Side-chain replacements in a minibinder designed against TolB

The target was the TolB protein from Streptomyces, or possibly one domain of it.

Target sequence: MADIDGSPATRVTHTAGDDLHPTWSPDGKYLAFNRADASGHSRLIRMRLSTLAQTAITASGSHDWAPDWSHGNRIAFSRVDSSGYARLYLVRPDGTGPHRITAARLNDKNPSWSPDGTRLVFTRGGADDGDPEHLFLVRADGTGLTQLTKSDSHDLEADWRP

Starting binder sequence: GKLLLTQFFIARRPGEVLAMAMVYEVDEETGEQKLIPDKAFLFNTEEFNEEMIEKIAEEFRKVLEEAGVSKEEAEKIIKEIRKEFEKALKELQ

Folding the sequences together gives this model.
Amino acid sequence: MADIDGSPATRVTHTAGDDLHPTWSPDGKYLAFNRADASGHSRLIRMRLSTLAQTAITASGSHDWAPDWSHGNRIAFSRVDSSGYARLYLVRPDGTGPHRITAARLNDKNPSWSPDGTRLVFTRGGADDGDPEHLFLVRADGTGLTQLTKSDSHDLEADWRP
Amino acid sequence: GKLLLTQFFIARRPGEVLAMAMVYEVDEETGEQKLIPDKAFLFNTEEFNEEMIEKIAEEFRKVLEEAGVSKEEAEKIIKEIRKEFEKALKELQ
């Protein structure tokens, strides 16, 4: 009986694992990841590892995820923009200069930089989880879009292996 | 009462594994999330194995309890974190 009236409830939500998409800065001093609010919208966060100080890379109200930090000190990520589709974007680590690099009416996800920082591999799919997905290659300036996979596939992920 | 957000993740690169745990207070009216300075920590290790998982889980449990999370709720969160670690360990094989 006494513990029913007792403490104000502390409500806890947590996020873990791959949902955060952590990525290292080239010098190893920072980590970038996405952080979602309770409504499921997310934005990109940069954290200095020595102090754990955090700064938003992208504005509140965005829906941004899957950052990948190049050795050339640019961050690629996925954003659901006003089209309603997920597109690939680039931004500098300090949050300046965000811009879109893909424009199809399809969903572009999980970009990964080439080792030389000039190209991105990513997964392109339709709006539904059951739709086929393909791996694509694009230059950082948005040119040179090339499909890499020939067969319809599902749940594809790509990464540039060291 | 307060709403807490906890984050836990593993970042890997050759020769290095970073596991990170953080607790934020959430302002329910504004949605603002504020890191609790003494409730964040990280492990940095070259080996990712079951022994490291248990060490990290125990340290994160302490952080949750110090932030005001009940032992029962902390145990539920730790169970989910162990599942994520075990999944990640399998993927290395």

All structures and binding outcomes described here are computed predictions, with no experimental measurements behind them.

The first trial introduced L5R into the binder's first strand, where Leu5 had rested against target Thr13 and Arg35. The replacement was predicted to render the binder more potent than the starting design, and the variant became the reference, the best design so far on which further replacements were made. Arg5 hydrogen-bonded to target Thr15 and the backbone of Ala36. Its long, polar side chain probably suited this polar patch better than leucine, although several contacts elsewhere were lost.

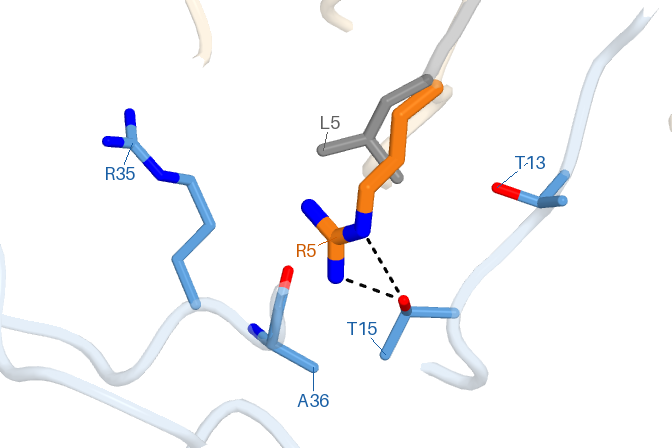
L5R near target Thr13, Thr15, Arg35 and Ala36, with the old side chain gray, the new one orange and target residues blue. The close-ups each come from a single predicted structure, whose polar contacts are dashed; the text follows the consensus of the predictions, so the two can differ.

Trial 2 tested Q7M. Binder Gln7 had touched target Leu20 and Phe33 and hydrogen-bonded to the Asn34 backbone. With methionine engineered in, the target was expected to find the binder an essentially unchanged partner, and the reference stayed. Met7 lay against target Leu20 and Arg35, so nonpolar packing may have roughly offset the lost hydrogen bond.

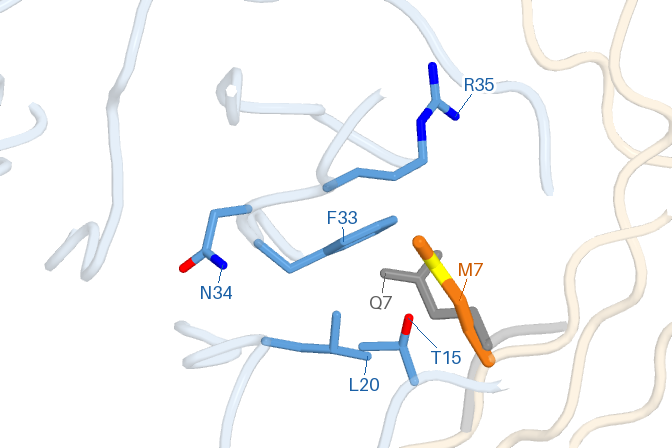
Q7M with target Leu20, Phe33, Asn34 and Arg35.

In trial 3, F9H altered a binder residue that sat among target Leu20, Pro22, Leu31 and Phe33. It pushed predicted binding sharply downward and was discarded. The variant could not be placed reliably on the target. A polar imidazole ring was presumably a poor match for this hydrophobic patch.

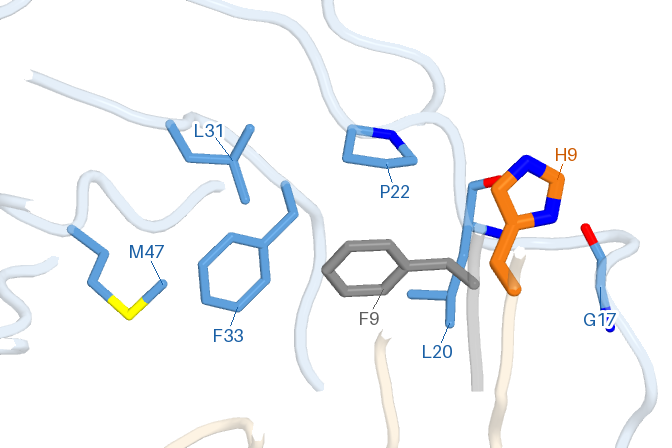
F9H with target Leu20, Pro22, Leu31 and Phe33.

Trial 4 combined Y24K/E28D. Binder Tyr24, in the second strand, had contacted target Arg35 and hydrogen-bonded to Gln54, while binder Glu28 formed a salt bridge from a loop to target Arg11. The net prediction was much poorer binding, and neither replacement was kept. No dependable bound structure emerged. Lysine may have been repelled by target Arg35, or the shorter aspartate may have failed to reach Arg11.

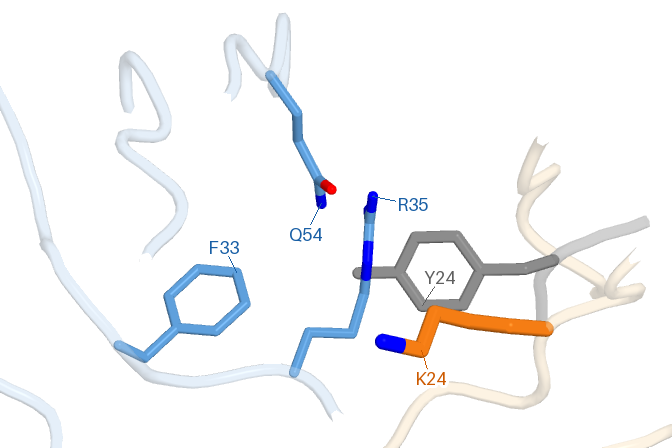
Y24K, with the variant laid onto the earlier design's pose, beside target Phe33, Arg35 and Gln54.

Trial 5 made F9M, again where binder Phe9 met target Leu20, Pro22, Leu31 and Phe33. This variant was predicted to be better able to bind and became the reference. Met9 kept those contacts except Leu31, which binder Met20 picked up, and new hydrogen bonds joined the binder's Ala11 backbone to target Trp24 and binder Tyr24 to target Arg35. The patch apparently wanted a nonpolar side chain, and flexible methionine may have fitted more easily than a rigid ring.

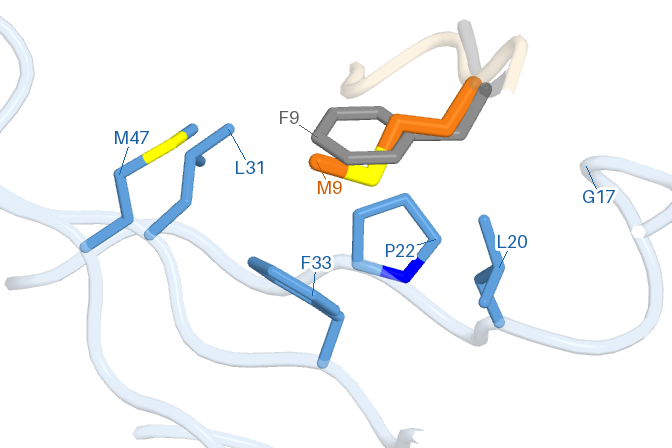
F9M with target Leu20, Pro22, Leu31 and Phe33.

Trial 6 paired E28V/I81Q. Binder Glu28 had been bridged to target Arg11, and Ile81, in the binder's second helix, had leaned on target His14. In the model, the pair rendered the binder less potent than the reference, and it was dropped. Gln81 still met target His14, but Val28 only grazed Arg11, and the salt bridge from binder Lys87 to target Asp18 disappeared. Lost charge pairing or weaker nonpolar packing around His14 could have been responsible.

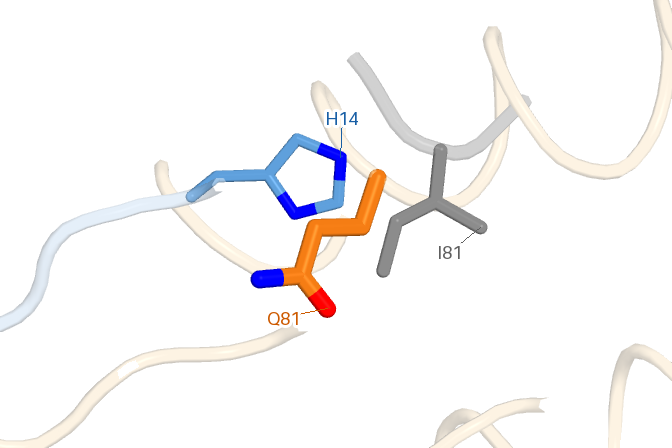
I81Q beside target His14.

In trial 7, Y24F/E28L changed the binder tyrosine that hydrogen-bonded to target Arg35 and Gln54, along with the glutamate paired with target Arg11. The target was expected to find this variant a far looser partner, so the reference stood. Phe24 retained only packing against target Gln54, and Leu28 hardly reached Arg11. Removing these polar interactions probably caused the decline, though the share of each replacement was unresolved.

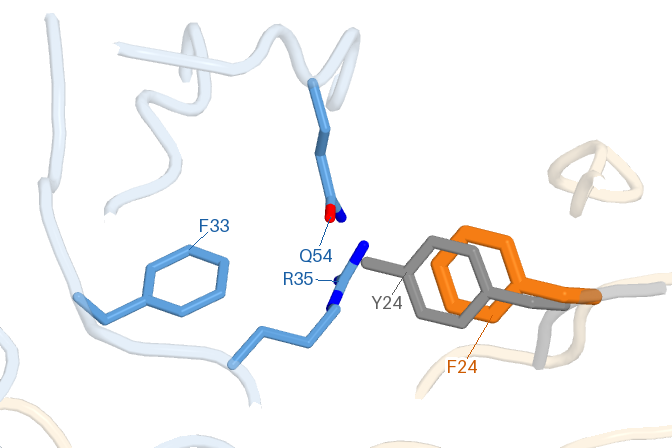
Y24F with target Phe33, Arg35 and Gln54.

Trial 8 placed M20V in the binder's second strand, where Met20 had touched target Leu31. It moved predicted binding essentially nowhere and was not adopted. Val20 made only marginal contact with target Leu31 and Met47, suggesting that the longer side chain had contributed little.

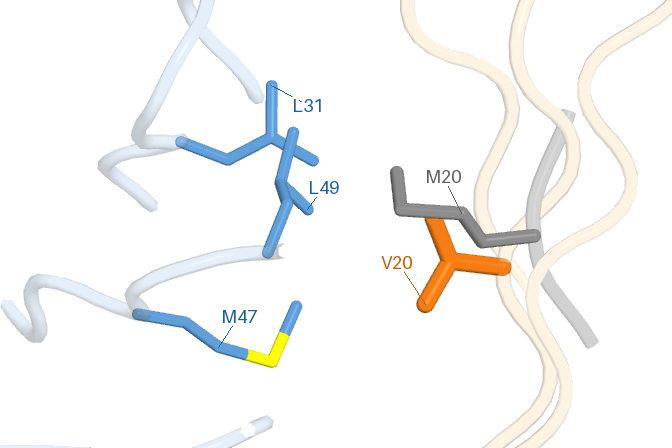
M20V with target Leu31, Met47 and Leu49.

Trial 9 tested F8I/M9F. Binder Phe8 had shared a backbone hydrogen bond with target Gly17, and binder Met9 had contacted target Leu20, Pro22 and Phe33. The computed result was much poorer binding, and the pair was rejected. No reliable placement was obtained, so contacts offered no explanation. Because Phe9 had been accommodated in the otherwise identical design from trial 1, Ile8 was the likelier cause of so large a loss.

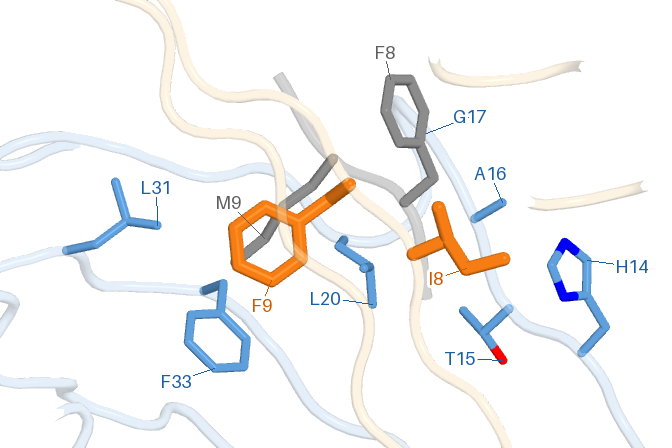
F8I/M9F with target His14, Gly17, Leu20, Leu31 and Phe33.

Trial 10 introduced F8V/M22L, changing binder Phe8, with its backbone bond to target Gly17, and binder Met22, which lay against target Met47. The variant was modelled as better able to bind and became the reference. Val8 only brushed target His14, Thr15, Gly17 and Leu20, and Leu22 had no persistent contact, but binder Glu84 gained packing against target His14. A smaller residue at position 8 may have let the helix settle closer, although neither replacement was tested alone and the contrast with isoleucine remained unexplained.

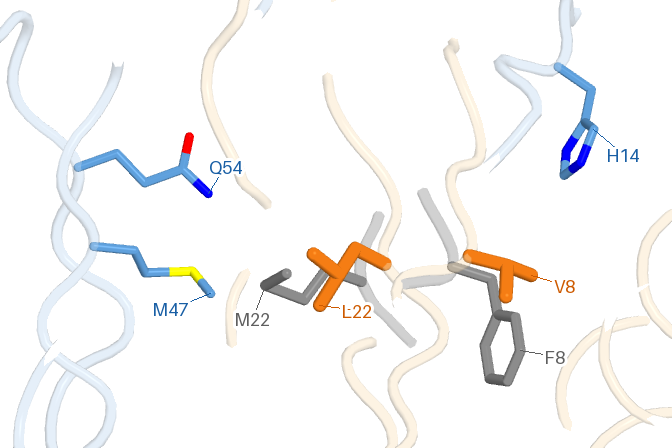
F8V/M22L with target His14, Met47 and Gln54.

Trial 11 combined M20V/F41M. Binder Met20 now touched target Leu31 and Met47, whereas Phe41, in the binder's fourth strand, had no lasting target contact. The pair was predicted to render the binder more potent and was carried forward as the reference. Val20 skimmed the target and Met41 made no stable contact, but binder Val8, Met9 and Leu22 gained packing against target His14, Leu31 and Met47, respectively, while binder Ala11 lost some. The benefit was therefore probably indirect, perhaps through repacking within the binder. M20V alone had been neutral, but in a different background, so F41M could not take sole credit.

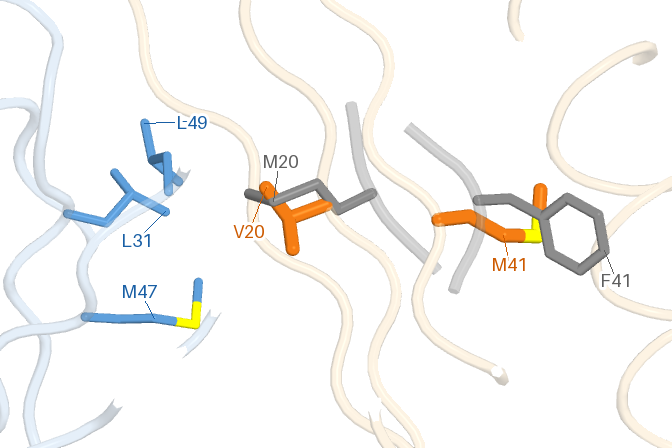
M20V/F41M with target Leu31, Met47 and Leu49.

In trial 12, G68H changed a binder loop glycine that had scarcely touched target Thr10. The target was expected to find this variant much the same partner, and the reference was retained. His68 hydrogen-bonded to target Asp3 and paired its backbone with that of Thr10. These added contacts may have been too peripheral to matter, or offset by losing glycine's conformational freedom.

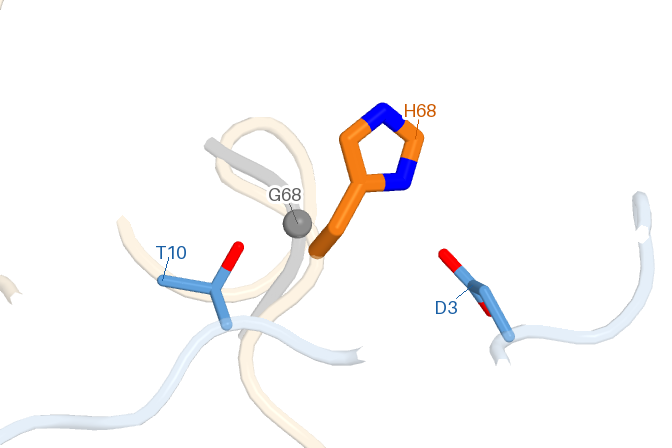
G68H with target Asp3 and Thr10.

Trial 13 made L4T/Q33H. Binder Leu4 had packed against target Thr10 and Val12 while its backbone paired with Arg11 and Thr13; binder Gln33, in the third strand, had only grazed target Arg35. Together the replacements drove predicted binding steeply downward and were discarded. Thr4 kept the backbone pairing and the Val12 contact but lost target Thr10, and His33 lay against target Arg35. Binder Thr6 also lost backbone bonds to target His14 and Thr15. A loosened first strand was a plausible cause, though either replacement could have contributed.

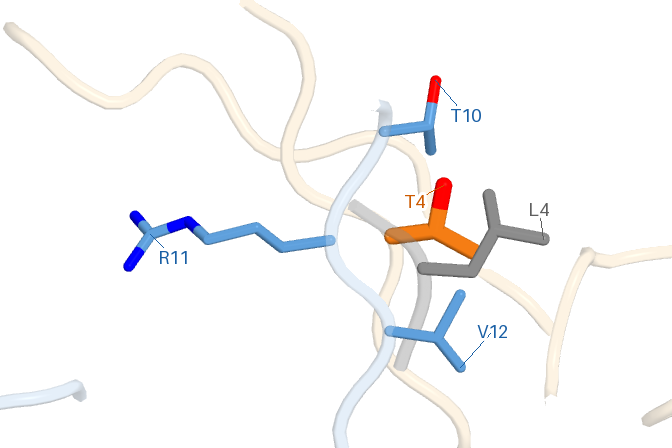
L4T with target Thr10, Arg11 and Val12.

Trial 14 examined T6H. The backbone of binder Thr6 had paired with target Thr13 and Thr15, and its hydroxyl had bonded to the Thr13 backbone and to His14. On balance, poorer binding was predicted, and threonine stayed. His6 preserved the pairing and both touched and hydrogen-bonded to target His14, but the side-chain bond to Thr13 and a backbone bond to His14 were gone. The compact hydroxyl probably secured the paired strands in a way that a bulkier ring could not.

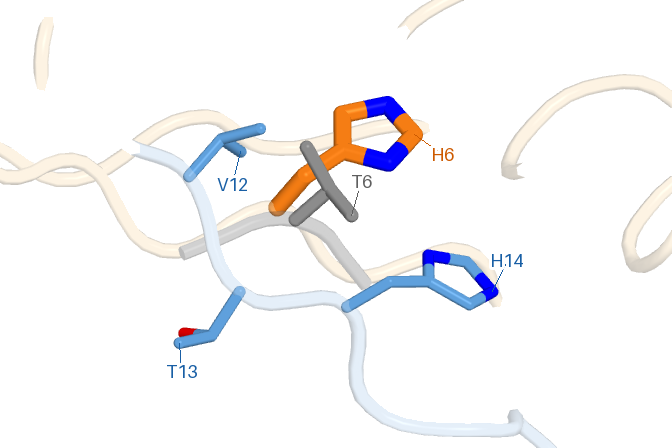
T6H with target Val12, Thr13 and His14.

Trial 15 tested L4F/V17A. Binder Leu4 had rested on target Thr10 and Val12, and binder Val17 had lightly touched target Trp24. The variant was predicted to be less able to bind and was not kept. Phe4 maintained the backbone pairing and the contact with target Thr10 but lost Val12, while Ala17 remained marginal to target Trp24. Leucine's shape may have fitted this site better than the ring, although an effect of V17A was not excluded.

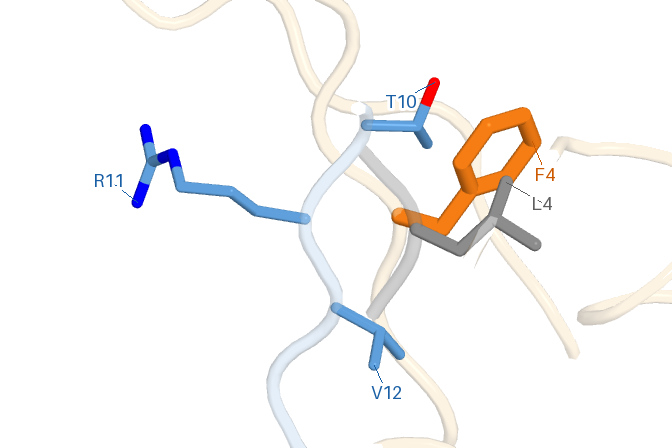
L4F with target Thr10, Arg11 and Val12.

The best design overall was that of trial 11, carrying L5R/F8V/F9M/M20V/M22L/F41M. It was predicted to bind far better than the starting design, and its interface was modelled with confidence.

Final binder sequence: GKLLRTQVMIARRPGEVLAVALVYEVDEETGEQKLIPDKAMLFNTEEFNEEMIEKIAEEFRKVLEEAGVSKEEAEKIIKEIRKEFEKALKELQ

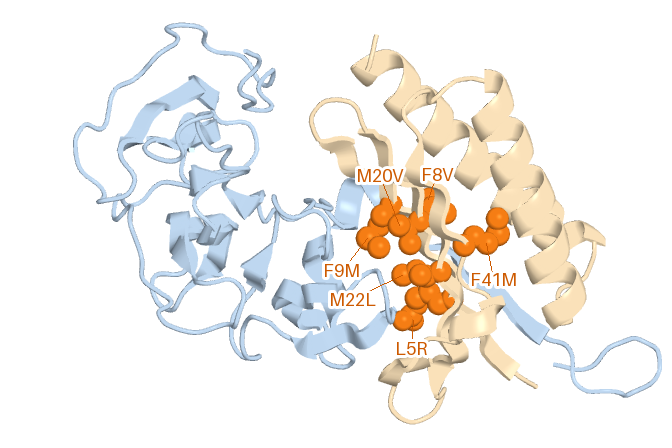
The final complex, with the target pale blue, the binder pale orange and side chains that differ from the start shown as orange spheres.

Taken together, the predictions favored a binder whose first strand paired, through the backbones of residues 2, 4 and 6, with target Arg11, Thr13 and Thr15. Along that strand they favored leucine at 4, arginine at 5 (although its early contacts did not persist in the final model), threonine at 6 and flexible, nonpolar methionine at 9, facing target Leu20, Pro22, Leu31 and Phe33. Valine at 8 with leucine at 22, and valine at 20 with methionine at 41, were favored as pairs.

Around this strand, the preferred design kept binder Tyr24 bonded to target Gln54, binder Glu28 and Lys87 bridged to target Arg11 and Asp18, binder Leu18 against target Trp24 and Leu49, and the second helix against target Val12 and His14. The predictions disfavored histidine at binder position 6 or 9 and, by inference, isoleucine at 8. Every variant that replaced binder Leu4, Tyr24 or Glu28 also fared worse, though always alongside another replacement, while extra contacts from binder position 68 brought no predicted gain.